Mutating a minibinder against a bacterial DUF4156 protein

The target was a DUF4156 domain-containing protein from a Deltaproteobacteria bacterium.

Target sequence: MRRLVLFTMLACASVPAVAPDRLAAMHQAKDDEAMRTCTMLGRFVGSSTQPGEKGLTQARDEARAKVAATGATDFVYDSESVMPDVITVAANAYDCRGAEK

Starting binder sequence: QLYIHYFSKKENIVGFQLGDKIGFFSLDDENKVMEEVRKEFKDASEEEFKKAKKYFELMLKLHKKQ

Predicted starting complex, target first:
Amino acid sequence: MRRLVLFTMLACASVPAVAPDRLAAMHQAKDDEAMRTCTMLGRFVGSSTQPGEKGLTQARDEARAKVAATGATDFVYDSESVMPDVITVAANAYDCRGAEK
Amino acid sequence: QLYIHYFSKKENIVGFQLGDKIGFFSLDDENKVMEEVRKEFKDASEEEFKKAKKYFELMLKLHKKQ
Repeated sequence: MRRLVLFTMLACASVPAVAPDRLAAMHQAKDDEAMRTCTMLGRFVGSSTQPGEKGLTQARDEARAKVAATGATDFVYDSESVMPDVITVAANAYDCRGAEK
Repeated sequence: QLYIHYFSKKENIVGFQLGDKIGFFSLDDENKVMEEVRKEFKDASEEEFKKAKKYFELMLKLHKKQ
């Protein structure tokens, strides 16, 4: 008896899917100093080719989604760049579950 | 065009770029930044300054809401 399993590998991997609940539960900290007792999980960049406030919002949303995918509890928007073809936003991800109060 | 090469409220700086020239400015006095940018980037047109100024003000606004 033969079982043919067809795996279709559609790699759409630019931004991981994140449940809306996880995005909403993540706390935006004031600054990185407030997170000094937390574990830094990394720095993540979102981008948009749209101009203006819409593009900046899209870039911020993408950075936040990447942070949420790490399981972070907290994040800080770190820096921005507005170039002719692309807006980028960087965010720092933190795990504060074991942080000193 | 005159671009915001880099903006960081944490580092208290903003960088503007025109062609190959990059200049960094302190955010200590946010109201004077665009005056200093105009002095440093005299070759930029009025339209280029107005566009860069709008982005700068938007970034300041977004960081104040945090």

Nothing was measured in a lab, so every structure and outcome here is a computed prediction.

The first variant changed the binder's Tyr3 to Ser, Leu58 to Ile and Met59 to Asn, and was predicted to bind far less avidly than the starting design. Tyr3 had rested on target Val82 and Pro84, Leu58 on target Glu53 and Leu56, and Met59 on target Glu80 and Val82. No reliable complex emerged, possibly because both the first strand and the second helix gave up nonpolar surface.

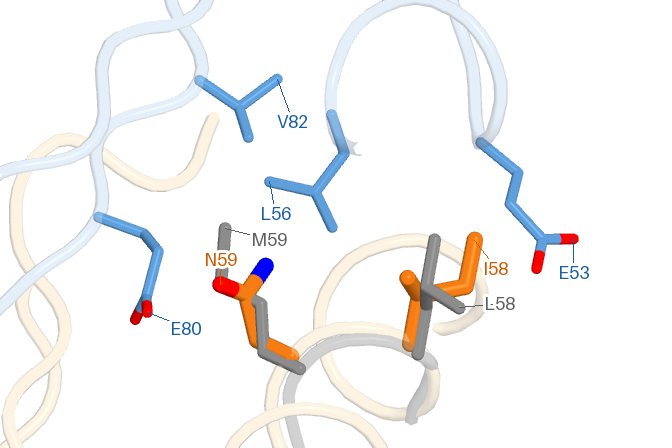
Met59 to Asn and Leu58 to Ile on the earlier pose, with old side chains gray, new ones orange, and target Glu53, Leu56, Glu80 and Val82 blue. In every panel, a dashed line is a polar contact in that particular model; the discussion ignores those that don't recur across predictions.

With Tyr55 changed to Leu, predicted binding dropped sharply and the binder's placement became uncertain. From the second helix, the tyrosine had hydrogen-bonded to the backbone of target Gly52 and nestled against target Val82 and Ile87. Leucine is hydrophobic but offers neither ring nor hydroxyl.

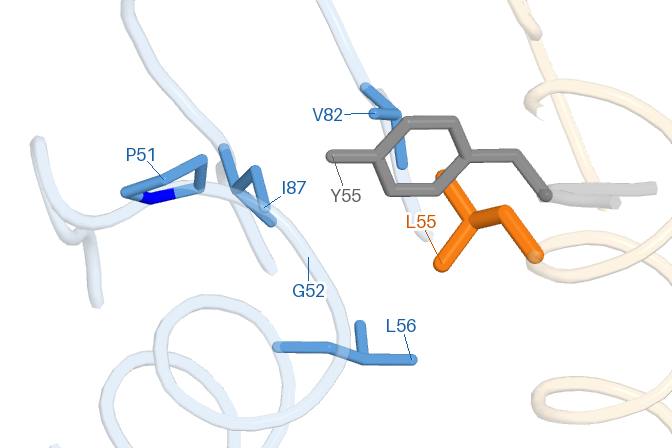
Tyr55 to Leu beside target Gly52, Val82 and Ile87.

Modelling suggested that Tyr6 to Phe, Ser8 to His and Leu58 to Glu together greatly hindered recognition, leaving no trustworthy pose. Tyr6 had leaned on target Ser79, while Ser8 only grazed the target. A glutamate at binder position 58 may have clashed with the negative charge of target Glu53, though that mutation was not tested alone.

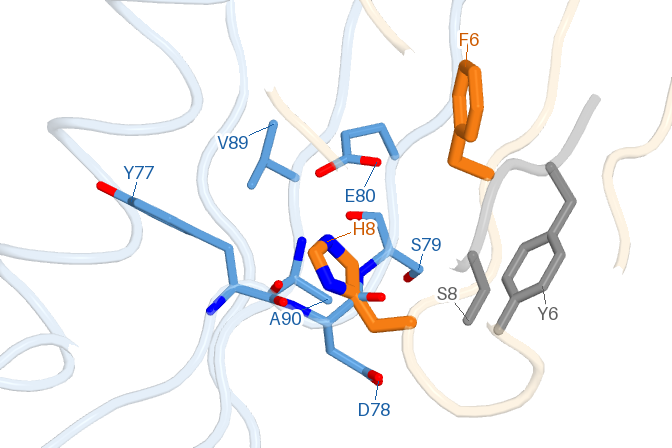
Ser8 to His and Tyr6 to Phe on the earlier pose, near target Asp78, Ser79 and Glu80.

The variant combining His5 to Ile, Tyr6 to Trp and Lys51 to Glu was expected to bind far more avidly, and it replaced the starting design as the incumbent. On the first strand, position 5 traded a backbone hydrogen bond with target Ser81 for packing against target Met83, a natural partner for isoleucine. Trp6 still lay on target Ser79, and position 51 had no steady contact before or after. Elsewhere, binder Leu62 left target Leu56 and gained target Gln28 and Tyr77. This comparison could not divide the credit among the mutations.

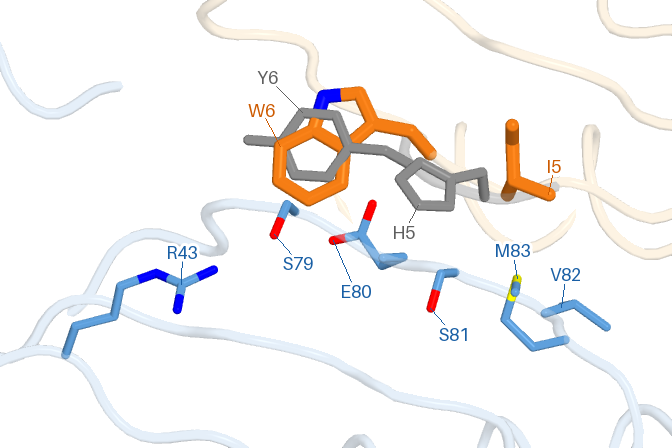
Tyr6 to Trp and His5 to Ile along target Ser79, Ser81 and Met83.

Given Lys65 to Leu, computed binding fell steeply. This lysine in the binder's tail had only brushed target Gln28, and leucine found no lasting partner. Binder Leu62 also lost its hold on target Gln28 and Tyr77, so the harm may have been indirect.

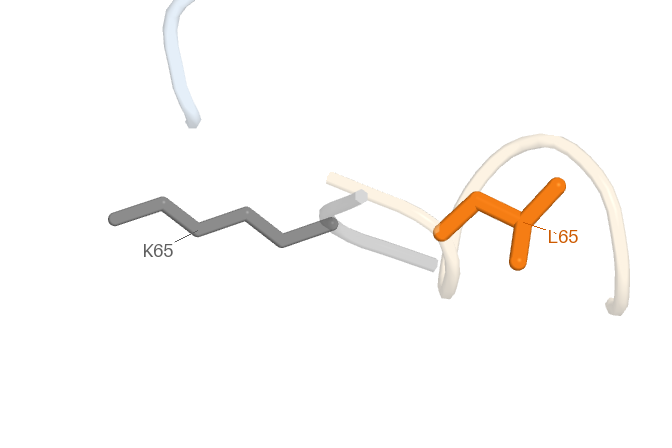
Lys65 to Leu, with the old binder laid onto the new pose and no target residue close enough to draw.

The prediction for His63 to Leu was much poorer recognition. Near the end of the second helix, the histidine had touched target Tyr77 and hydrogen-bonded to target Glu80. Leucine, which cannot hydrogen-bond to a carboxylate, kept neither contact, and binder Phe7 and Leu62 lost contacts too.

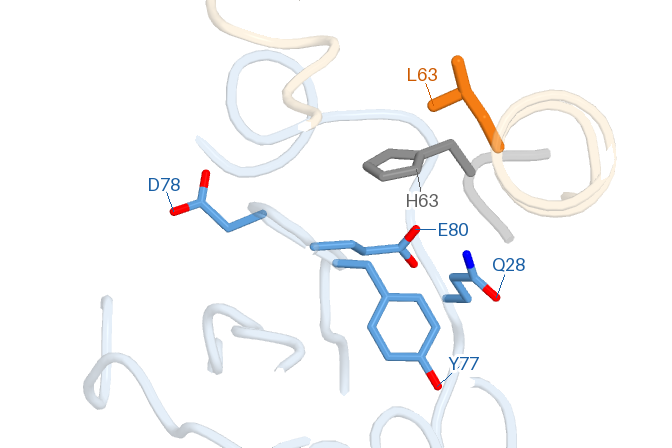
His63 to Leu near target Tyr77 and Glu80.

The Lys65 to Arg variant was expected to bind about as well as the incumbent, and was not kept. Arginine lay along target Gln28, Ala29 and Lys30 without apparent benefit. Set beside the leucine result, this suggested that a long, positive side chain mattered more here than extra contact.

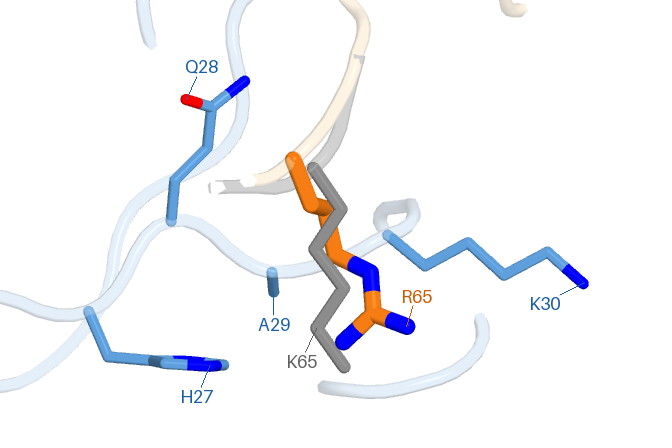
Lys65 to Arg alongside target Gln28, Ala29 and Lys30.

When Tyr55 became Gly, modelled binding plunged and no credible complex formed. Glycine left nothing to reach target Gly52, Val82 or Ile87, and may also have loosened the helix.

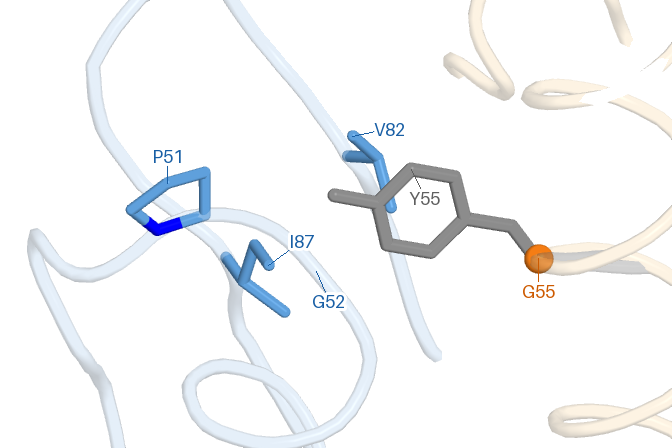
Tyr55 to Gly on the earlier pose, facing target Gly52, Val82 and Ile87.

Ile4 to Val, Ile5 to Gln and Phe7 to Arg were together predicted to impair recognition severely. Binder Ile4 and Phe7 had paired backbone to backbone with target Val82 and Glu80, while Ile5 covered target Met83. The new pose was unreliable, but making this strand more polar may have undermined the packing that supported the pairing.

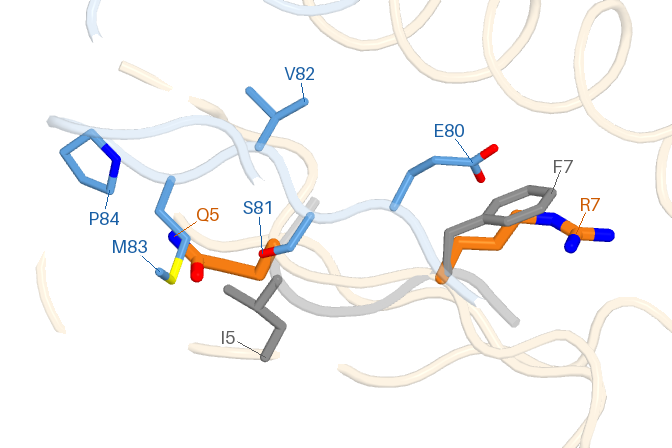
Ile5 to Gln and Phe7 to Arg beside target Glu80 through Pro84.

The Leu62 to Phe variant was predicted to bind less avidly than the incumbent. From the second helix, leucine had contacted target Arg60, Tyr77, Glu80 and Val89 and made a backbone hydrogen bond to target Gln28. Phenylalanine touched only target Leu56 and Arg60, suggesting that the larger ring fitted the site poorly.

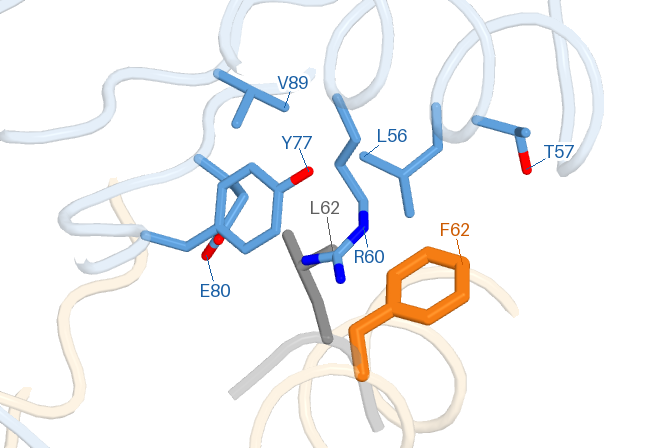
Leu62 to Phe among target Leu56, Arg60, Tyr77 and Glu80.

With Ile4 changed to Leu, predicted binding rose, and this variant became the incumbent. Both residues made the same backbone hydrogen bond with target Val82, so the contacts did not explain the gain.

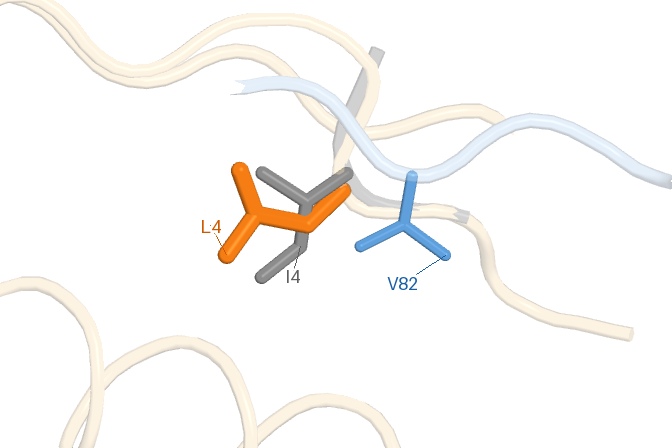
Ile4 to Leu next to target Val82.

Modelling indicated that Lys10 to Leu, Leu62 to Ile and Lys64 to Leu badly hindered recognition, with no convincing placement of the binder. Both lysines had only skimmed the target, whereas Leu62 had sat against target Arg60, Tyr77 and Glu80. Either the new branching at position 62 or the loss of positive charges could have contributed.

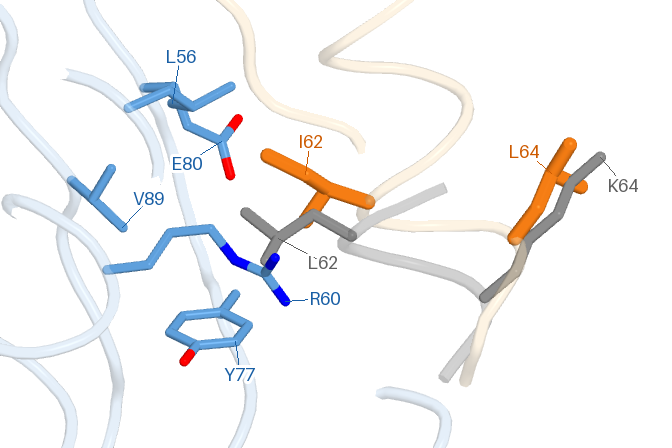
Leu62 to Ile and Lys64 to Leu, with target Arg60, Tyr77 and Glu80.

The Tyr3 to Met variant was expected to bind far more weakly, and its pose was uncertain. Tyrosine had spanned target Val82, Met83 and Pro84, a nonpolar patch that a flat ring probably covered better than a slender, flexible chain.

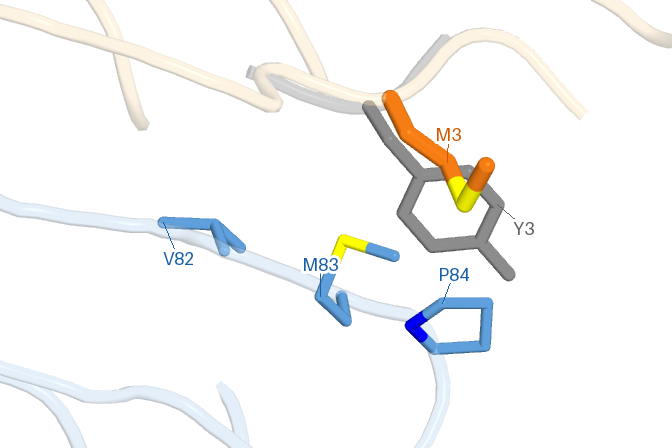
Tyr3 to Met by target Val82, Met83 and Pro84.

Given Tyr55 to Leu, Leu58 to Arg and Lys65 to Arg, computed binding dropped heavily and no dependable complex remained. On earlier designs, the first mutation had been very damaging alone and the last neutral. Losing the tyrosine may therefore have sufficed, leaving the effect of arginine near target Glu53 and Leu56 unclear.

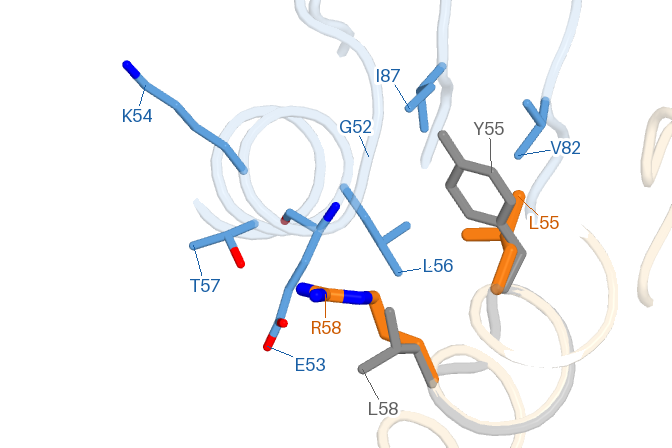
Tyr55 to Leu and Leu58 to Arg on the earlier pose, near target Gly52, Glu53 and Leu56.

Returning Trp6 to Tyr was predicted to weaken recognition. Both rings rested on target Ser79, so the contacts offered no clear reason, although tryptophan's broader surface may have helped. The result suggested that Trp6 had contributed to the earlier three-mutation gain.

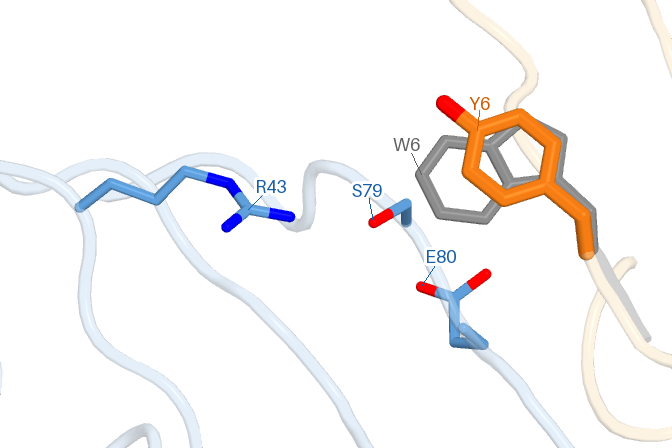
Trp6 to Tyr with target Arg43, Ser79 and Glu80.

The Lys21 to Gly variant was expected to bind much less avidly. Neither residue, on the binder's third strand, made steady contact with the target. Yet binder Ile5 and Trp6 lost their packing on target Met83 and Ser79, even as new backbone hydrogen bonds formed with target Val82 and Asp78. Glycine may have loosened the sheet that positioned those side chains.

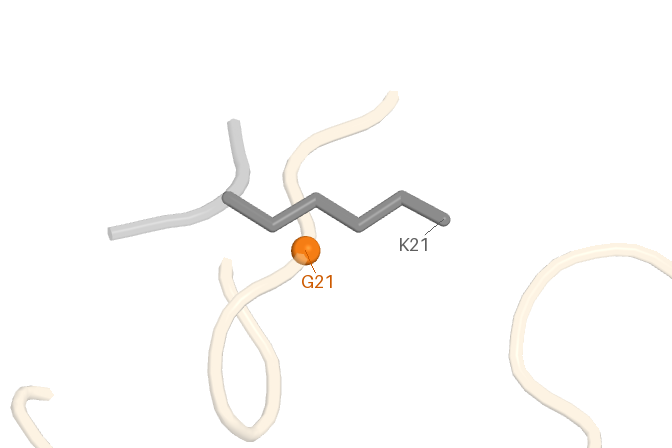
Lys21 to Gly, with no target residue near enough to draw.

With Ile5 to Thr, Met59 to Arg and Leu62 to Phe, predicted binding fell far below the incumbent's, and the binder could not be placed reliably. Phe62 had already been unfavorable alone. The other mutations may have added to the cost by removing nonpolar packing against target Met83 and Glu80.

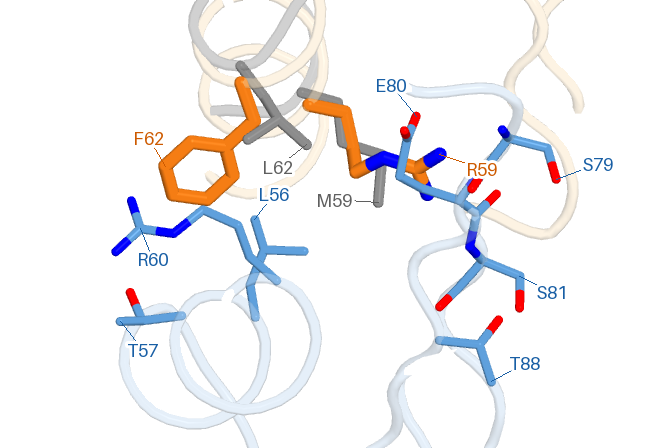
Leu62 to Phe and Met59 to Arg on the earlier pose, near target Leu56, Arg60 and Glu80.

The best design carried Ile4 to Leu, His5 to Ile, Tyr6 to Trp and Lys51 to Glu. It had a confidently modelled interface and was predicted to bind far better than the starting design.

Final sequence: QLYLIWFSKKENIVGFQLGDKIGFFSLDDENKVMEEVRKEFKDASEEEFKEAKKYFELMLKLHKKQ

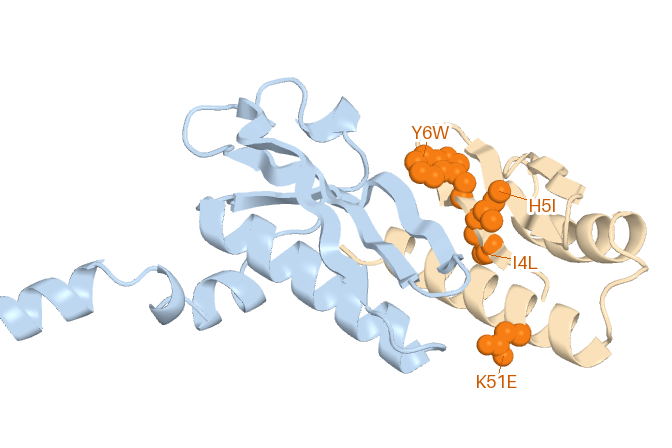
The final complex, with the target pale blue, the binder pale orange and the mutated side chains as orange spheres.

The predictions favored a binder that met this target with both a strand and a helix. On the strand, Leu4 and Phe7 paired with the backbone of target Val82 and Glu80. The preferred side chains around them were tyrosine at position 3 over target Val82 through Pro84, nonpolar isoleucine at 5 against target Met83, and tryptophan at 6 on target Ser79.

On the helix, the predictions favored the ring and hydroxyl of Tyr55 at target Gly52, leucine at 62 between target Arg60 and Tyr77, and a hydrogen-bonding histidine at 63 for target Glu80. Binder Leu58 and Met59 added nonpolar packing, although, like positions 5 and 7, they were never mutated alone. Either lysine or arginine suited position 65. The changes to avoid were aliphatic replacements for Tyr3, Tyr55, His63 or Lys65, a bulky ring at 62, and glycine at 55 or 21, even though the latter lay outside the interface.